# Mutating a minibinder against a Steroidobacteraceae response regulator

The target was a response regulator transcription factor from Steroidobacteraceae, possibly a single domain of it.

Target sequence: MSKSILIVDDELDLADVVGAALEDEGHRVTVAANGSEGLQRFQEQRPDLIICDLMMPFMDGATMCRQIRSDPAGADVPIMAMSVMDENALKVECVVYDAYLRKPFRRAVLLEAVSALLNRTCPRLGR

Starting binder: ESRRARMKRVLKRAMRRELEKFLRRTSDPAAYARASRLKRMVDAEEPDFDAIAALIERYLAQPENLTPEEQALLDRLYIMILVYQFD

Folding the sequences together gives this model.
């Protein structure tokens, strides 16, 4: 089933390749270059999944994720974080995400993580 | 255009843009030489992405030879290939 995915990443060349891989799976992909653009895209059209690269100015990405989660329209939208950082460091900063993808990652790992999040969005709302 | 041909075109364009951007900015002769070699491989009519990935792996295996900016470039290029390739 086709889903809408928002990628927020200032490394636009990588985002293009990741996006193309997801489009090959039948998803619709929108790319935002920073947190402010990400919020604008979210408000214009609520995505089914947000992929956020925390290698951007760290607070910009984390700030965006917190704002989306605090918005009732975004409370149930899964957020996948991408980073080279250790996940424990992310937890200390109270970063909001539902899944974490450590760089580097292979196509299969990316697609499996995306599929898992897209298949569980209802449990977050219905519990 | 086939999905594989499209993905190859997207990958080649993305890697070329990253390498061109890095080559304009770097002043380190060794980093320039490594990036130039990768760019020639990417610019080939039929790039051998397995060979490119292997070369990137060799460079990353000696991180003491890399600037932080070069490490970041190589990491990004490597992920791009990994996302392109089937397992």
């Amino acid at each position: 089933m086709s889903k809408s995915i928002l990628i927020v990443d200032d490394e636009l060349d990588l985002a293009d390749v990741v996006g193309a891989a997801l489009e090959d799976e039948g998803h619709r992909v929108t790319v935002a270059a920073n947190g402010s653009e990400g919020l604008q895209r979210f408000q214009e059209q609520r995505p089914d999944l947000i992929i956020c690269d925390l290698m951007m100015p760290f607070m910009d990405g984390a700030t965006m994720c917190r704002q989306i989660r605090s918005d009732p329209a975004g409370a149930d939208v899964p957020i996948m974080a991408m980073s080279v950082m250790d996940e424990n460091a992310l937890k200390v900063e109270c970063v909001v995400y539902d899944a974490y993808l450590r760089k580097p990652f292979r196509r299969a790992v990316l697609l499996e993580a995306v599929s898992a999040l897209l298949n569980r969005t209802c449990p977050r709302l219905g519990r | 255009e086939s999905r594989r041909a499209r993905m190859k075109r997207v990958l080649k364009r993305a890697m070329r843009r990253e390498l061109e951007k890095f080559l304009r900015r770097t002043s380190d002769p060794a980093a320039y030489a490594r990036a130039s070699r990768l760019k020639r491989m990417v610019d080939a009519e039929e790039p051998d992405f397995d060979a490119i990935a292997a070369l990137i792996e060799r460079y990353l295996a000696q991180p003491e030879n890399l600037t932080p900016e070069e490490q970041a470039l190589l990491d990004r290029l490597y992920i791009m290939i990994l996302v392109y390739q089937f397992d």

All structures and changes in binding described here were predicted by a computational model, and none was measured.

## Candidate 1: L82V

L82, in binder helix 4, packed against target F105 and R106 and made a backbone-to-backbone hydrogen bond with R107. Valine here was predicted to be strongly deleterious. It kept only the R106 contact, and neighbouring binder residues also lost interactions with target F105, R106 and R107. The shorter, β-branched side chain probably failed to seat the helix against this stretch.

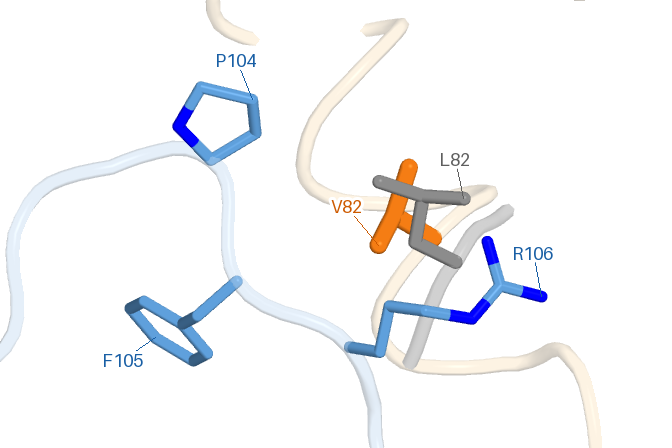
Binder L82V beside target P104, F105 and R106, with the old side chain gray, the new one orange and target residues blue. Only one of the repeated predictions is pictured each time, with dashes for its possible hydrogen bonds; the text follows the consensus of the predictions, so the two can differ.

## Candidate 2: Y84D

Binder Y84, also in helix 4, only grazed target R107. Aspartate was predicted to destabilize the complex. It found no steady partner, and although binder Q85 gained a hydrogen bond to target R106, salt bridges to target D24 and R106 disappeared. A small shift of the whole binder may have been responsible.

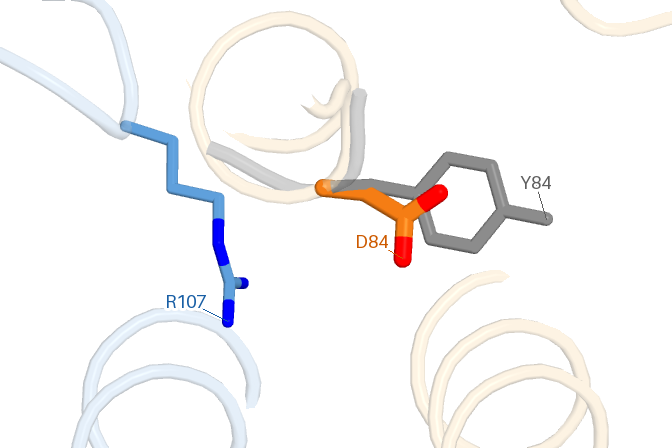
Binder Y84D with target R107.

## Candidate 3: M80I

M80, in binder helix 4, lay against target D13, L14 and V17. The prediction for isoleucine was strongly deleterious. It touched the same residues, but binder R76 lost its salt bridge to target E11, and binder I79 and L82 came away from target F105. Branching near the backbone may have displaced the helix.

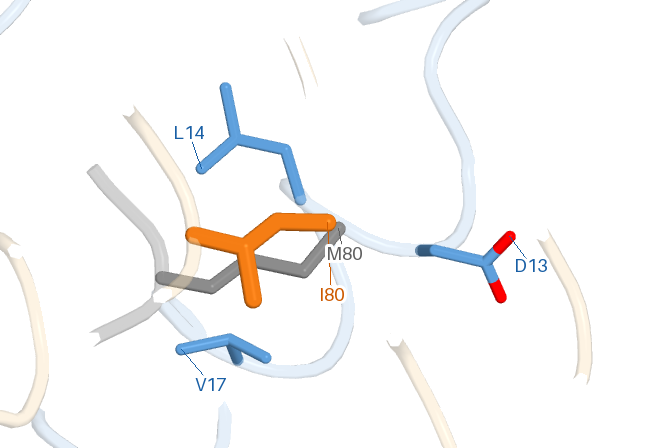
Binder M80I with target D13, L14 and V17.

## Candidate 4: L11Y/E18D

In binder helix 1, L11 brushed target V17, while E18 packed on target D13, close to the like charges of E11 and D13. Together the mutations were predicted to destabilize the complex severely. The model could not place the binder confidently, and this candidate alone could not show which mutation was responsible.

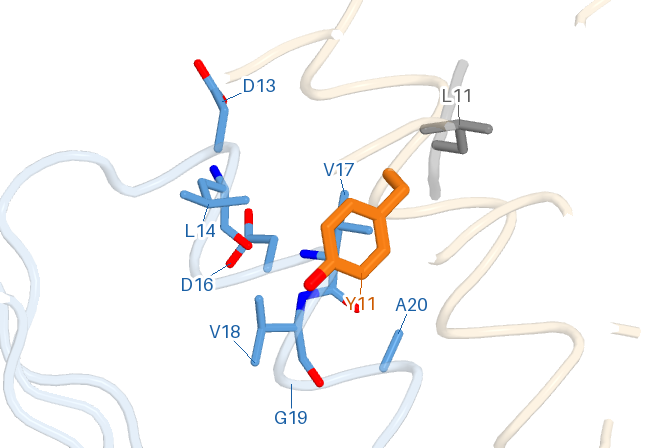
Binder L11Y, laid onto the parent's pose, with target D13, L14, V17 and their neighbours.

## Candidate 5: M80W

Tryptophan replaced the binder methionine that rested on target D13, L14 and V17. This was predicted to be highly deleterious, and no reliable binding geometry emerged. The rigid indole was probably a poor match for a space that suited a slender, flexible chain.

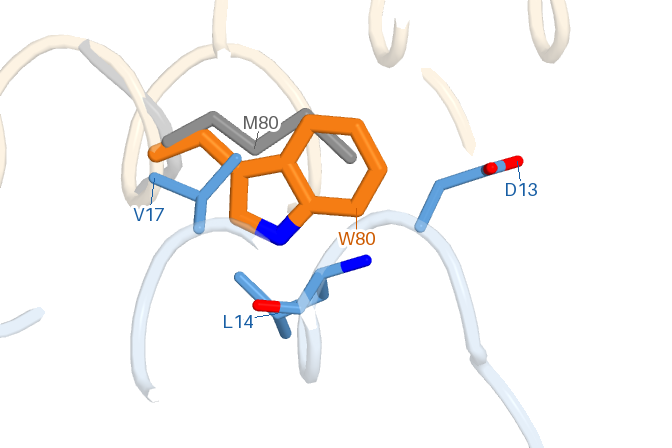
Binder M80W, laid onto the parent's pose, with target D13, L14 and V17.

## Candidate 6: L11G

Glycine removed the side chain of binder L11, which had only light contact with target V17. A large destabilization was predicted, with the binder's placement uncertain. So slight a contact hardly explained this. Leucine may instead have supported the binder's own fold, and glycine also tends to weaken helices.

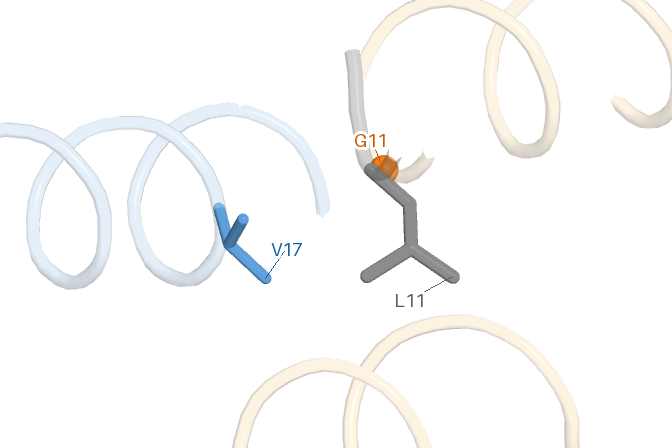
Binder L11G with target V17.

## Candidate 7: R76K

R76, in binder helix 4, packed on target E11 and formed a salt bridge with it. Lysine was predicted to be neutral, and the parent was kept. Both interactions survived, suggesting that either long, positive side chain could serve.

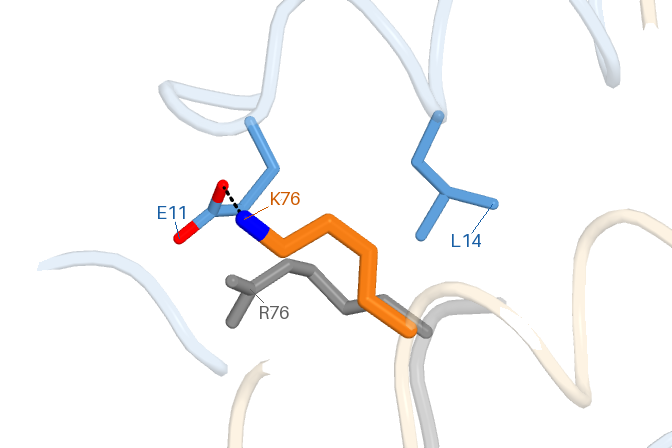
Binder R76K with target E11 and L14.

## Candidate 8: R17Q/V83A

R17, in binder helix 1, formed salt bridges with target D13 and D16. V83, in binder helix 4, packed on target V17, V18 and F105, with a backbone hydrogen bond to R107. The pair was predicted to be strongly deleterious and gave no trustworthy pose. Lost charge pairing, lost hydrophobic packing or both could have been the cause.

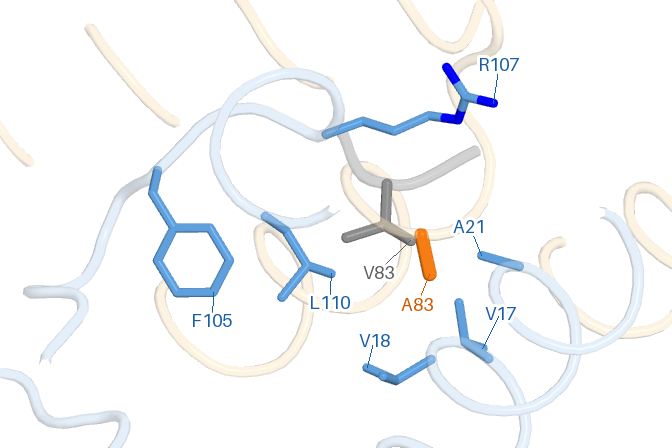
Binder V83A with target V17, V18, F105, R107 and nearby residues.

## Candidate 9: E18S/D75I

Binder E18 sat near the acidic target residues E11 and D13, whereas D75, in binder helix 4, had no consistent contact. This combination was predicted to stabilize the complex and became the parent. S18 hydrogen-bonded to target D13, including through a backbone bond, and I75 lightly touched target V84 and K103. Trading charge repulsion for hydrogen bonding plausibly helped, as might the new nonpolar contact, but neither mutation was tested alone.

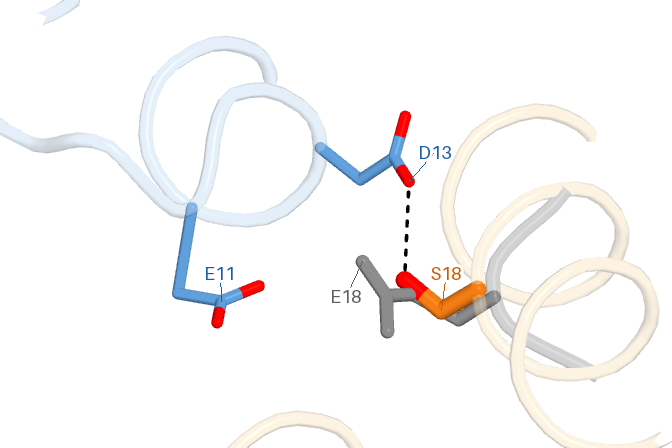
Binder E18S with target E11 and D13.

## Candidate 10: M80R/L82I

Binder M80 covered target D13, L14 and V17, and binder L82 lay along target F105 to R107. Changing both was predicted to destabilize the complex greatly, and the docking became uncertain. Arginine brought charge to a partly hydrophobic patch, while isoleucine shared the β-branching of the earlier valine at 82. Either could have done the damage.

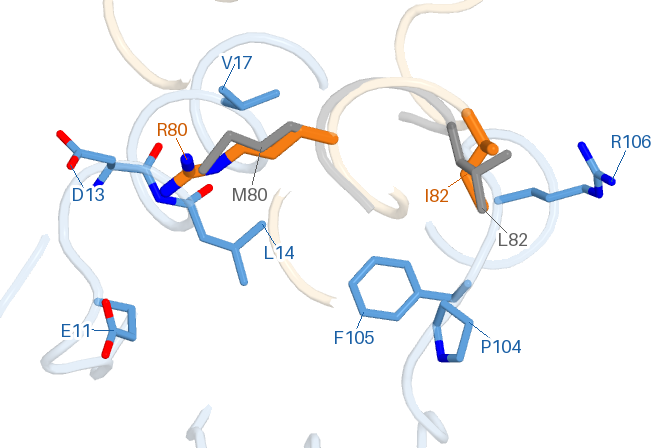
Binder M80R/L82I, laid onto the parent's pose, with target D13, L14, V17, F105, R106 and nearby residues.

## Candidate 11: M80L

Leucine, similar in size to methionine, took over the binder position facing target D13, L14 and V17. It was predicted to be strongly deleterious, with no dependable pose. Along with isoleucine and tryptophan, this suggested that hydrophobicity was not enough and that the site needed methionine's unbranched shape.

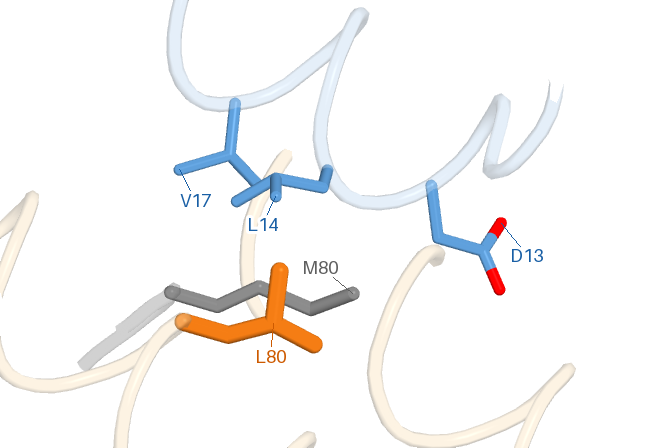
Binder M80L with target D13, L14 and V17.

## Candidate 12: F86R

In the parent, F86 in the binder's C-terminal loop packed against target R107. Arginine was predicted to be beneficial and was carried forward alongside E18S/D75I. R86 made no lasting contact with the target, so the contacts did not explain the gain. A polar residue may simply have suited this loop better.

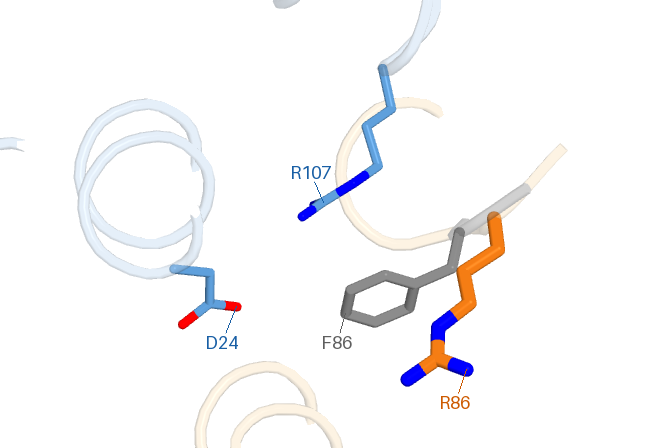
Binder F86R with target D24 and R107.

## Candidate 13: I79T

I79, in binder helix 4, packed against target L14, K103, P104 and F105. The predicted effect of threonine was neutral, so the parent stayed. T79 retained all but K103, on which binder I75 now packed, and binder V10 gained a contact with target D16. These additions may have offset the smaller side chain.

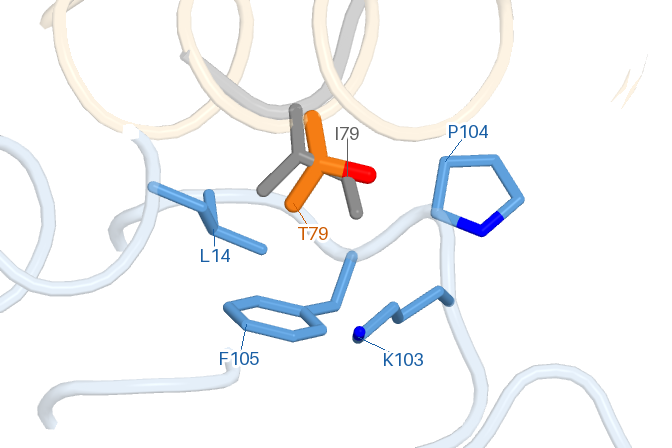
Binder I79T with target L14, K103, P104 and F105.

## Candidate 14: Y78V/V83W

In binder helix 4, Y78 rested on target P104. Binder V83 now packed on target V17, F105 and L110, still with its backbone bond to R107. The double mutation was predicted to be severely deleterious, and the model settled on no convincing arrangement. Tryptophan may have overfilled the valine site, though losing the ring against proline could also have mattered.

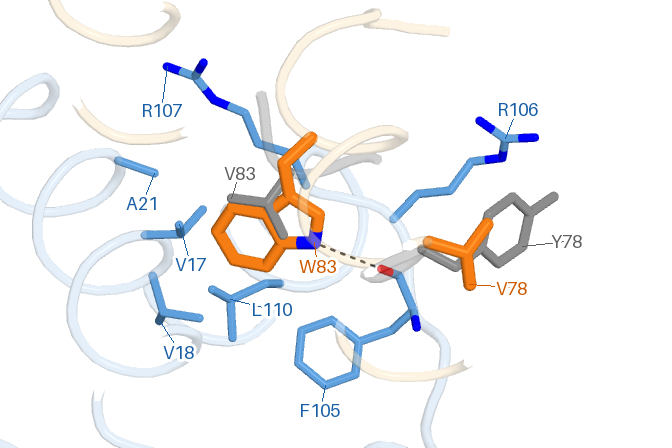
Binder Y78V/V83W with target V17, F105, R107, L110 and nearby residues.

## Candidate 15: L11Y

Binder L11, still just grazing target V17, was changed to tyrosine on its own. This was predicted to destabilize the complex markedly. Y11 packed on target V17 and binder R3 gained a salt bridge to target D24. However, binder V10 lost target V17 and A20, and binder R6 lost target E23. Since glycine had also fared badly, leucine's size probably helped position helix 1.

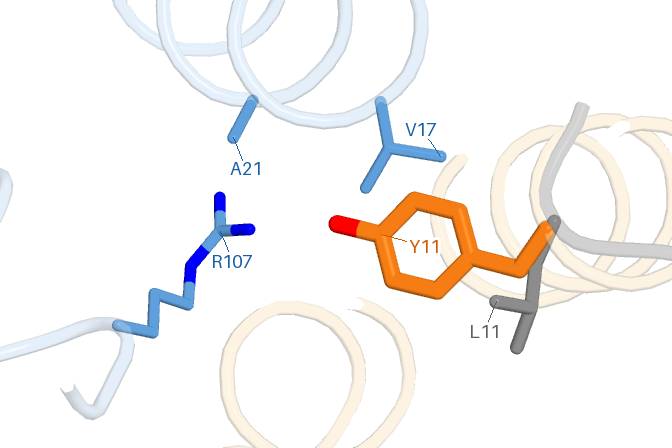
Binder L11Y with target V17, A21 and R107.

## Candidate 16: D87Q

The binder's C-terminal D87 formed a salt bridge with target R106. Glutamine was predicted to be neutral and was not adopted. It only skimmed target R106 and A108, which implied that this terminal charge pair contributed little.

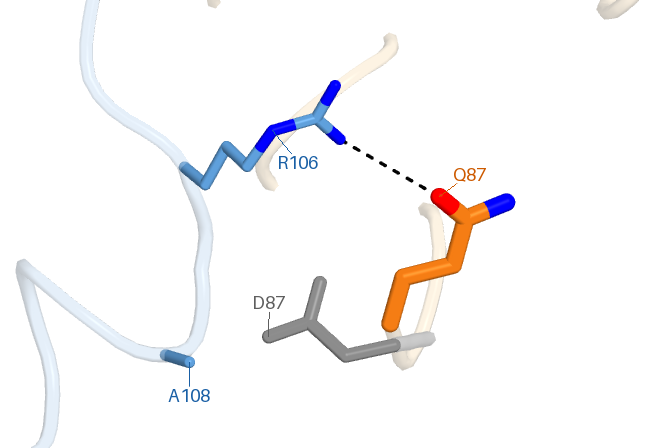
Binder D87Q with target R106 and A108.

## Candidate 17: R3P/K21R

In binder helix 1, R3 packed on target D24 and K21 formed a salt bridge with target D13. The pair was predicted to leave stability about the same, and the parent stood. P3 barely reached target D24, while R21 preserved the salt bridge. Proline was probably tolerated because it fell near the start of the helix.

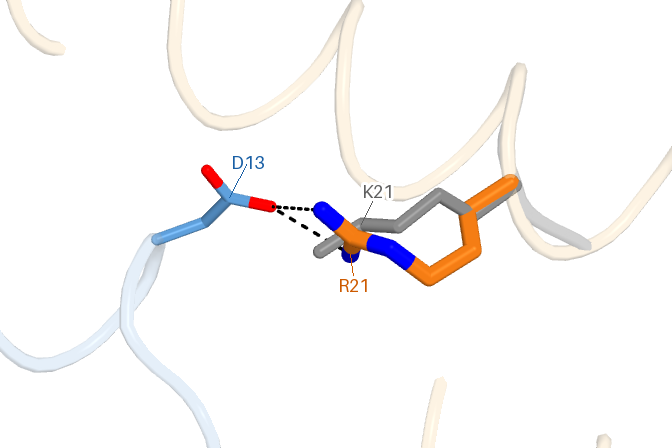
Binder K21R with target D13.

## Candidate 18: V10I

V10, in binder helix 1, packed on target V17 and A20. Isoleucine came out as neutral in the prediction and was not kept. It also reached target D16, but the backbone hydrogen bond between binder S18 and target D13 was lost, so the changes may have cancelled.

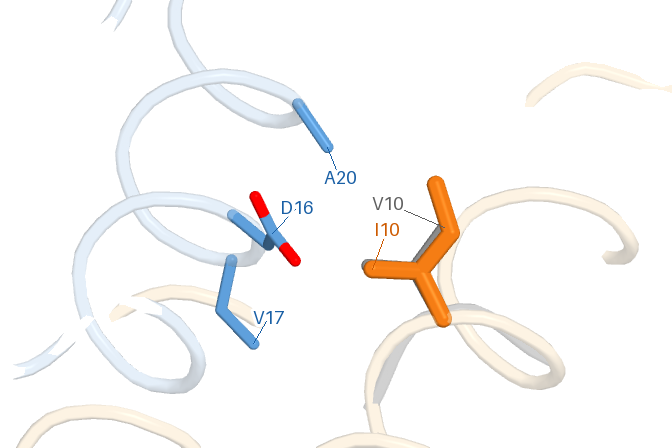
Binder V10I with target D16, V17 and A20.

## Candidate 19: R3P/I79T

Binder R3 touched target D24, and binder I79 touched target L14 and K103 to F105. Mutating them together was predicted to be neutral, leaving the parent in place. As before, P3 hardly met target D24, and T79 gave up target K103 while binder I75 packed on it. Neither lost contact appeared essential.

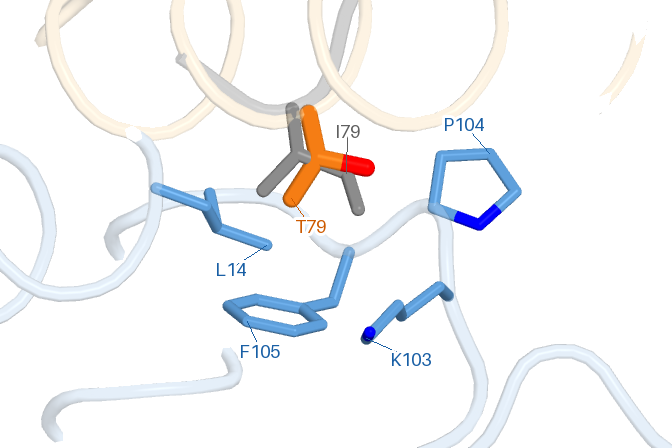
Binder I79T with target L14, K103, P104 and F105.

## The final design

The best design carried E18S/D75I/F86R. It was predicted to form a more stable complex than the starting binder, with a confidently modelled interface.

Final sequence: ESRRARMKRVLKRAMRRSLEKFLRRTSDPAAYARASRLKRMVDAEEPDFDAIAALIERYLAQPENLTPEEQALLIRLYIMILVYQRD

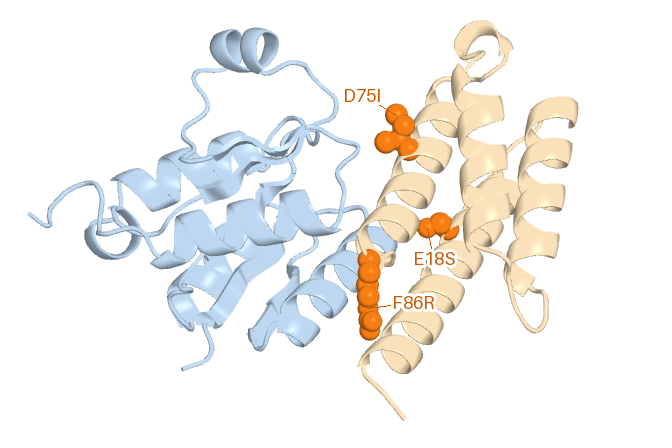
The final complex, with the target pale blue, the binder pale orange and the mutated side chains as orange spheres.

## What the predictions favored

Binder helix 4 supplied the hydrophobic centre of the interface. The predictions favored methionine at 80 against target L14 and V17, and leucine at 82 against target F105 and R106, with its backbone bonded to R107. Valine at 83 and tyrosine at 78 also seemed worth keeping, although they were changed only in double mutants. In helix 1, position 11 preferred leucine despite making little contact.

The target's acidic residues were best met by positive or neutral polar binder side chains: arginine or lysine at 76 for target E11, lysine or arginine at 21 and serine at 18 for target D13, and arginine at 6 for target E23 and D24. Serine at 18 was favored together with isoleucine at 75, and arginine was preferred to phenylalanine at 86. Binder positions 3, 10, 79 and 87 tolerated the substitutions tried.

The predictions argued against branched or bulky residues at binder position 80, valine at 82, glycine or tyrosine at 11 and aspartate at 84. More tentatively, they discouraged placing a negative charge beside target E11 and D13.